Nanobody substitutions against a Bacteroidota four helix bundle protein

The target is a four helix bundle protein from Bacteroidota, and the sequence used may be one domain of it. The site is a helical surface where basic side chains lie beside an aspartate and a few hydrophobic residues. All structures and binding effects described here were computed, and none was measured.

Target sequence: MRNFKKYDIWKLSHALTLNIYQITQEFPSKERFQIISQMQRAAYSIPSNISEGAGRQSDKEFNRFLQYSLGSAHELEYFILLSKDLSYIDEKTYIQIDQRINILKSKMYSLSQRLIGG

Starting nanobody: EVQLVESGGGLVQAGGSLRLSCAASGSISSFIVEGWYRQAPGKQRVVVASIFSDGDKFYSNSVKGRFTISRDNAKNTVYLQMNSLKPEDTAVYYCWLLTSSLDDYWGQGTQVTVSS

The predicted pose of the binder on its target:
Amino acid sequence: MRNFKKYDIWKLSHALTLNIYQITQEFPSKERFQIISQMQRAAYSIPSNISEGAGRQSDKEFNRFLQYSLGSAHELEYFILLSKDLSYIDEKTYIQIDQRINILKSKMYSLSQRLIGG
Amino acid sequence: EVQLVESGGGLVQAGGSLRLSCAASGSISSFIVEGWYRQAPGKQRVVVASIFSDGDKFYSNSVKGRFTISRDNAKNTVYLQMNSLKPEDTAVYYCWLLTSSLDDYWGQGTQVTVSS
């Protein structure tokens, strides 16, 4: 059984989740049940699915949850772009978080390939 | 507090090689990933190569097979060996470190210029 806290993908996605909660505090209150809710859910779904997958016995099942995490990372990537285009975050913040998301995606994809024997 | 100091940039002919170094000073109790970004004039800063604390390495498609990232954990130094350099590799190269607490550290940048 895998210890999810040892995975760099978990560490990065957890830290990214905390970052998203911090930046959405400054979003307009009208977005509380709209973009804020969607962004936070996409963010915490990444480490949540990694945690659940790590508790599974097979590499196939772990990879299935890793695919859910990749999907949530793509969703978050969109919401970060949307947040920049709506001027809820500045360009510097967008670039930093977008870069973190893409590094996370690359690492998760690499792990996925190892799990399927590629 | 962490400071990153780059070295090894310069002017080189196409097809040549350079080795960039980035030494980290200060207390680094935990990091997630280290690497190199580059920024060409008028362009966005983009990732070149990264190395995770577990040793996994990632390269942009434009540098795969030509660049090699490595890390000396004892010296807290990351290296970028750049072979078969092309004019499109011309950029300011920045060393970058991301800690477990999401603190980003950037070097001052070192210019790499590849002439035809």

Numbering is sequential along each chain, with no antibody scheme applied. In the starting model, CDR1 lay against the target's Lys11, Leu12 and Ile103, CDR2 reached from Asp8 to Lys107 and Arg114, and CDR3 gathered around Arg100. Every substitution was made in the nanobody and compared with the baseline, the best design up to that point.

With Leu98Lys in place, the target was predicted to be engaged less well than by the baseline. Leu98 in CDR3 had packed against the target's Arg100, and the variant found no reliable pose. Placing a positive charge beside an arginine probably introduced repulsion.

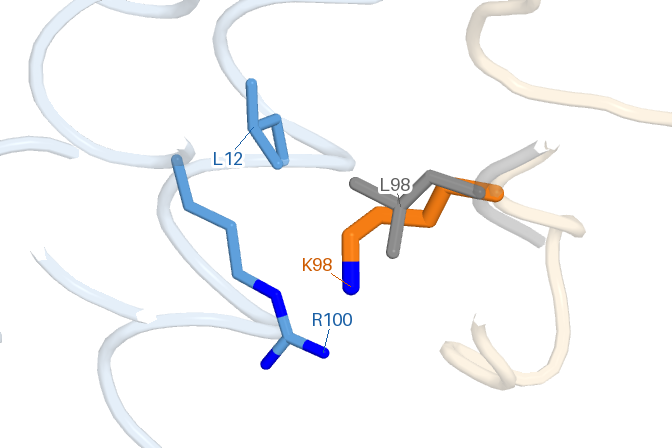
Leu98Lys overlaid on the earlier pose near target Leu12 and Arg100, with the old side chain gray, the new one orange and target residues blue. Here and below, any dashes link polar atoms that lie close in one sampled model; the text counts only contacts that most of the models share.

The computed outcome of Trp96Val was a loss of binding. This CDR3 tryptophan had rested on the target's Ile103, and with valine the complex could not be modelled with confidence. Valine is hydrophobic too, but was probably too small to fill the space left by the indole.

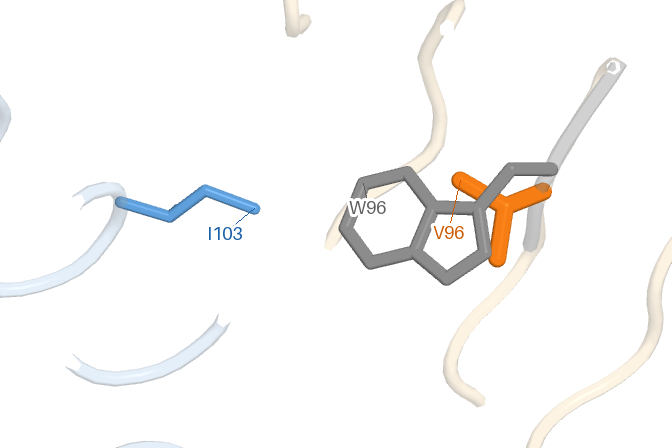
Trp96Val beside target Ile103.

If tested, a variant combining Asp54Glu, Phe58Tyr and Ser100Asp would be expected to come out behind the baseline. In CDR2, Asp54 had formed a salt bridge with the target's Lys107, and Phe58 had packed on Ser106, Lys107 and Ser110. Ser100 in CDR3 had only grazed Ala15. No dependable pose emerged, and the loss could not be assigned to one substitution.

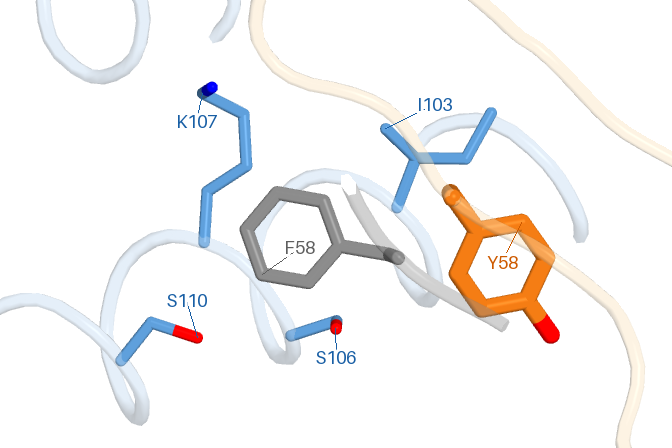
Phe58Tyr with target Ile103, Ser106, Lys107 and Ser110.

Ser53Met, Leu102Phe and Asp104Ala together were a predicted regression. Ser53 in CDR2 had hydrogen bonded to the target's Asp8. In CDR3, Leu102 had packed on Ala15, Asn19 and Arg100, with a backbone hydrogen bond to that arginine, and Asp104 had formed a salt bridge with it. The variant removed a hydroxyl and a charge while adding bulk, and any of these might explain its uncertain placement.

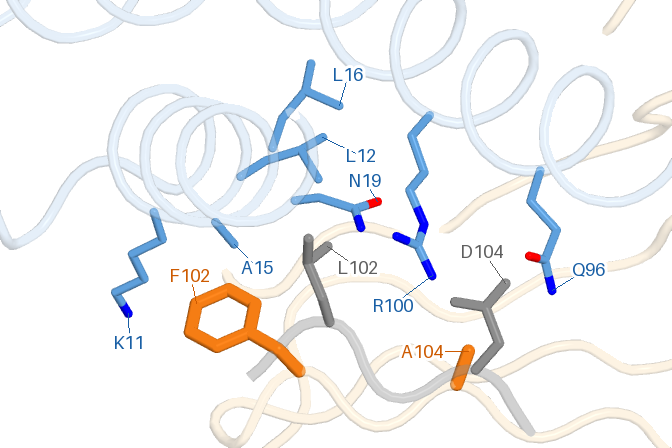
Leu102Phe and Asp104Ala overlaid on the earlier pose near target Ala15, Asn19, Gln96 and Arg100.

The binder was next changed by Ser30Gly, Phe31Tyr and Phe58Tyr, and modelled binding was enhanced. CDR1 positions 30 and 31 made no steady contact before or after. Tyr58 kept the packing on the target's Ser106 but lost Lys107 and Ser110, while the binder's Ile32 gained packing on Asp8. These contacts did not clearly explain the gain, though Tyr58 was evidently acceptable in this combination. All three substitutions entered the baseline.

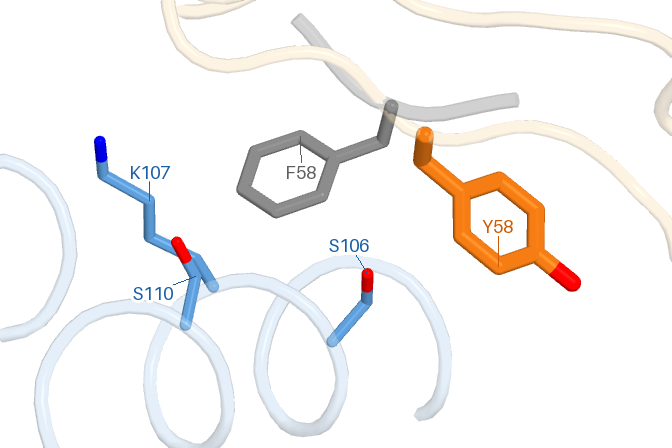
Phe58Tyr with target Ser106, Lys107 and Ser110.

With Phe52Ile, Tyr58Gln and Leu102Asn, predicted engagement was far worse. Phe52 in CDR2 had packed on the target's Ile103 and Lys107, Tyr58 on Ser106, and Leu102 on Ala15, Asn19 and Arg100. No convincing pose remained. Losing both rings and a leucine plausibly stripped away too much nonpolar surface, but their separate shares were unknown.

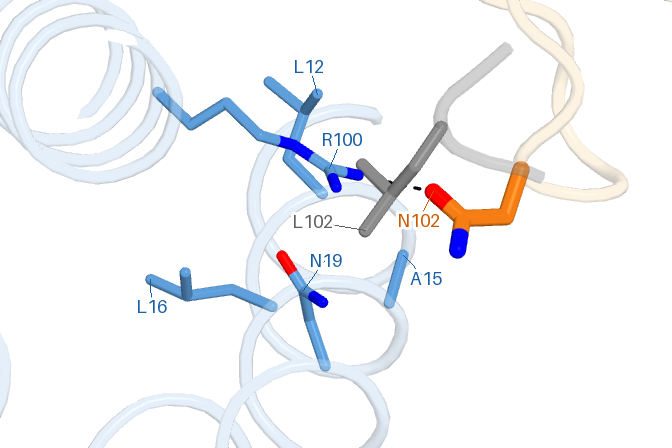
Leu102Asn with target Ala15, Asn19 and Arg100.

The outcome of Ile32Val was no real change in computed binding. Isoleucine at this CDR1 position had packed on the target's Asp8, Lys11 and Leu12, and valine retained Asp8 and Leu12. The extra carbon appeared dispensable, and the baseline stayed as it was.

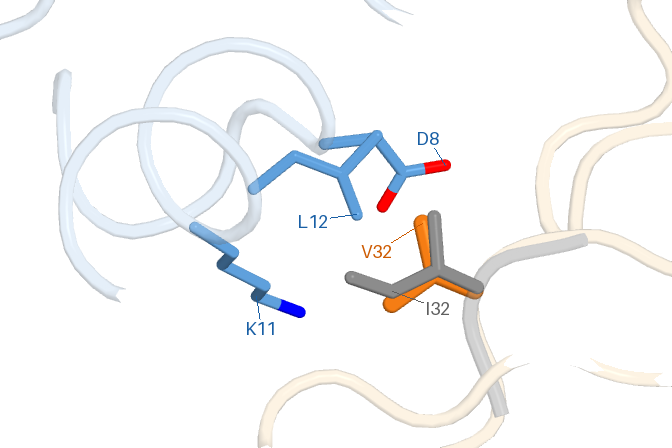
Ile32Val with target Asp8, Lys11 and Leu12.

A variant carrying Asp54His, Trp96Tyr and Asp104His was predicted to fall far behind. In this baseline, Asp54 paired with the target's Lys107, Trp96 packed on Ile103, and Asp104 both paired with Arg100 and hydrogen bonded to Gln96. The variant could not be placed reliably. Mostly neutral histidines would be poor partners for these basic residues, although the smaller ring at 96 may also have mattered.

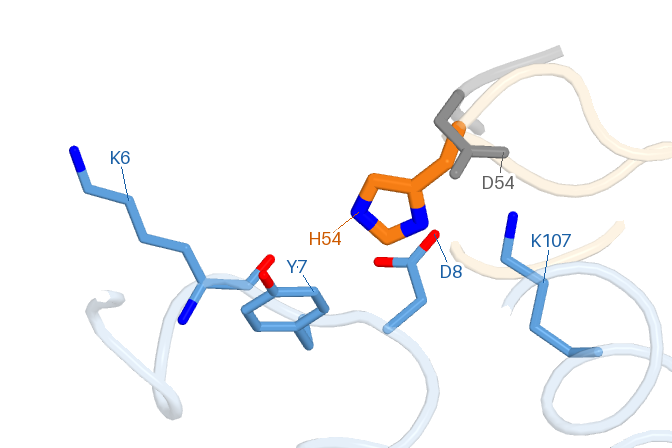
Asp54His overlaid on the earlier pose near target Asp8 and Lys107.

Asp54Gln alone registered as a regression in the prediction. Asp54 had sat close to the like charge of the target's Asp8 as well as bridging to Lys107. A neutral amide should remove both interactions, yet it left the pose unresolved. The bridge was probably worth more than the repulsion cost, or the longer side chain fitted badly, which would also agree with the earlier Asp54Glu combination.

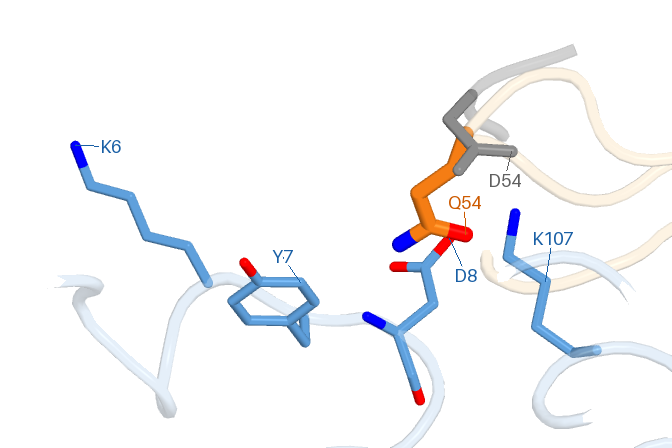
Asp54Gln overlaid on the earlier pose near target Asp8 and Lys107.

The binder was then given Asp104Leu, and a large impairment of predicted binding followed. Leucine could make neither the salt bridge to the target's Arg100 nor the hydrogen bond to Gln96, and no trustworthy pose was found. This isolated substitution suggested that the position needed a polar, probably acidic, side chain.

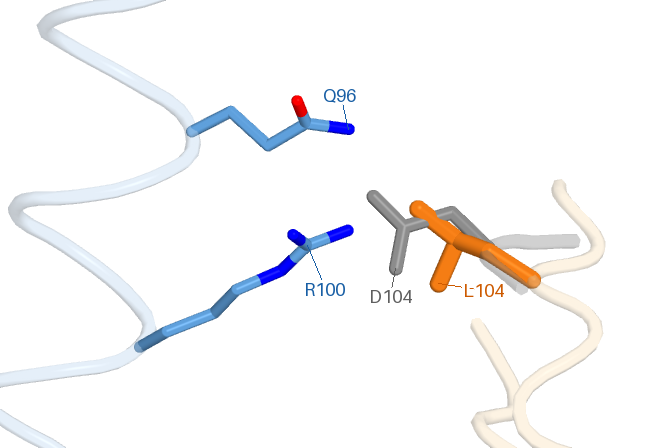
Asp104Leu overlaid on the earlier pose near target Gln96 and Arg100.

With Ile32Trp, the target was modelled as far less well engaged. Ile32 had fitted against the target's Asp8, Lys11 and Leu12, whereas the tryptophan variant had no well-defined pose. Since valine had been tolerated, the likely problem was too little room for an indole.

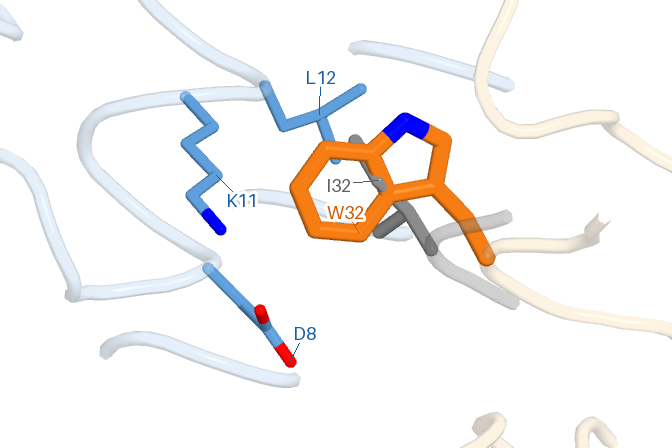
Ile32Trp with target Asp8, Lys11 and Leu12.

Leu98Gln produced no real change in predicted binding. Where leucine had packed on the target's Arg100, glutamine only brushed it and Leu12. The binder's Leu102 lost its contacts with Asn19 and Arg100, but framework Val47 gained packing and a backbone hydrogen bond with Gln99, and Phe52 reached Leu12. These shifts may have offset each other, and tolerance of glutamine supported charge as the trouble with lysine. Leu98 was retained.

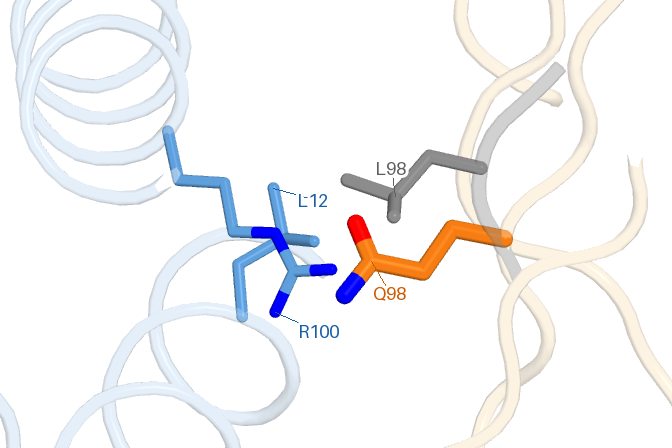
Leu98Gln with target Leu12 and Arg100.

In a test, Phe52Gly, Asp54Ser and Ser100Gly together would be expected to trail the baseline by a wide margin. They removed the ring lying on the target's Ile103 and Lys107, the charge paired with Lys107, and a side chain that scarcely met Ala15. No credible pose was obtained. The CDR2 losses seemed the likelier causes, though the glycines could also have loosened the loops.

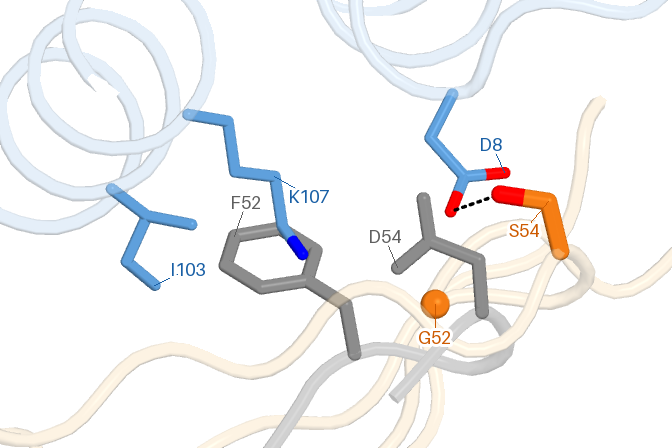
Phe52Gly and Asp54Ser with target Asp8, Ile103 and Lys107.

Ile32Val, Ser100Asn and Asp104Glu together were a computed improvement. Val32 packed on the target's Asp8 and Lys11 but not Leu12. Asn100 replaced serine's faint touch on Ala15 with packing and a hydrogen bond to Lys11, a natural partner for an amide oxygen. Glu104 kept the Arg100 salt bridge without the Gln96 hydrogen bond.

The pose also shifted. Framework Gln44 met the target's Lys92, Val46 packed on Gln99, and the Val47 backbone hydrogen bonded to Gln99. Meanwhile Trp96 left Ile103, and Leu102 lost Asn19 and its backbone bond to Arg100. Ile32Val had been neutral alone, which pointed toward the CDR3 substitutions without separating them. All three were carried forward.

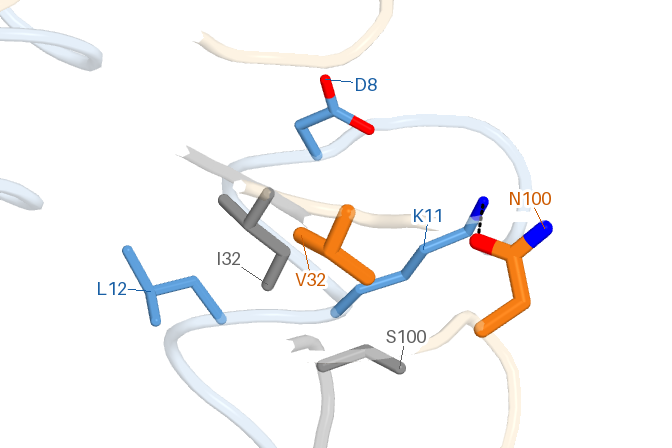
Ile32Val and Ser100Asn with target Asp8, Lys11 and Leu12.

Asp56Gly was introduced next, and predicted binding was severely impaired. Asp56 in CDR2 had packed on the target's Lys107 and formed salt bridges with both Lys107 and Arg114. The nanobody moved to a different pose, with Gly56 marginally touching Gln96 and Arg100. The carboxylate had probably helped to fix the binder's orientation.

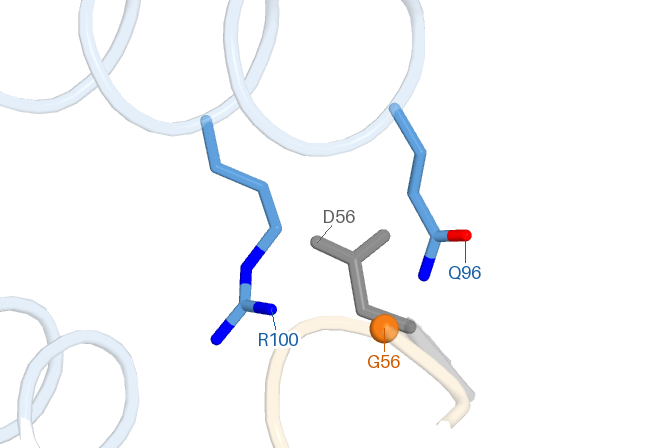
Asp56Gly, with the earlier binder overlaid on the new pose, near target Gln96 and Arg100.

With Phe52Asp, computed engagement was again far worse. Phe52 by then packed on the target's Asp8, Leu12, Ile103 and Lys107, and the variant settled into no reliable pose. Despite the nearby lysine, aspartate would offer little to the hydrophobic residues and could repel Asp8. A need for the ring would also fit the earlier isoleucine and glycine combinations.

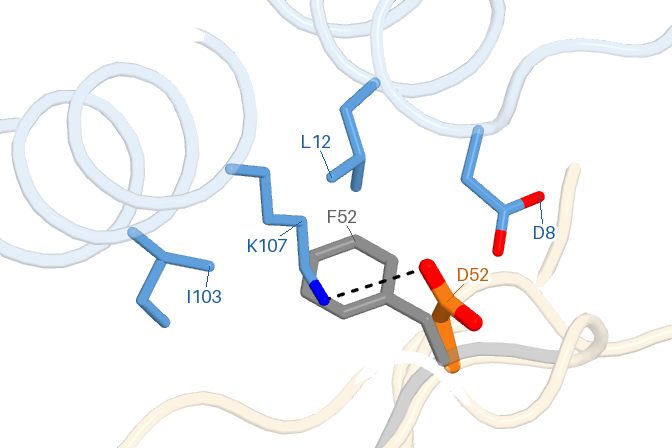
Phe52Asp with target Asp8, Leu12, Ile103 and Lys107.

The outcome of Val33Ile was a predicted gain in binding. Val33 in CDR1 had no steady contact in this baseline, and isoleucine just reached the target's Ile103. The added carbon may have improved hydrophobic fit, but so light a contact explained little. The substitution was kept.

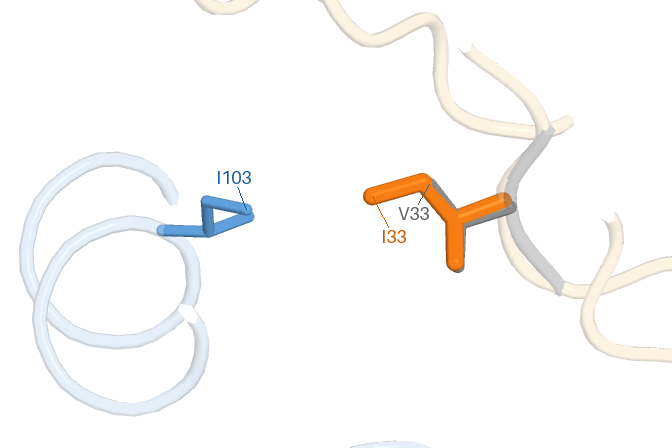
Val33Ile beside target Ile103.

That variant was the best overall, with a confidently modelled interface and predicted binding far better than the start. It carried Ser30Gly, Phe31Tyr, Ile32Val, Val33Ile, Phe58Tyr, Ser100Asn and Asp104Glu.

Final nanobody: EVQLVESGGGLVQAGGSLRLSCAASGSISGYVIEGWYRQAPGKQRVVVASIFSDGDKYYSNSVKGRFTISRDNAKNTVYLQMNSLKPEDTAVYYCWLLTNSLDEYWGQGTQVTVSS

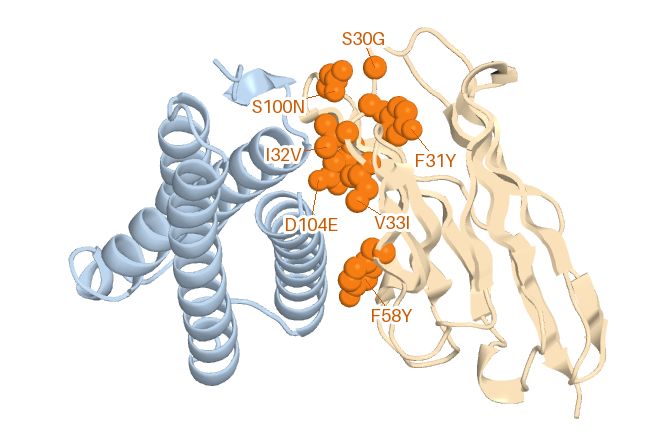
The final complex, with the target pale blue, the binder pale orange and side chains that differ from the start as orange spheres.

The predictions favored a binder that met the target's basic residues with acids and covered its hydrophobic patch with large side chains. Asp54 and Asp56 served the target's Lys107, Asp56 also served Arg114, and aspartate or glutamate at 104 served Arg100. The binder's Phe52 spanned Leu12 and Ile103, and position 96 did best as tryptophan. Position 32 suited a compact branched residue against Asp8 and Lys11, and position 33 preferred isoleucine to valine. Asn100 against Lys11, Tyr58 against Ile103 and Ser106, Ser53 bonded to Asp8, and framework contacts around Gln99 belonged to the best model, though their individual value was not isolated. The predictions argued against neutralizing the acids at 54, 56 or 104, replacing the ring at 52, shrinking 96, putting tryptophan at 32, or placing a positive charge at 98 beside the target's Arg100.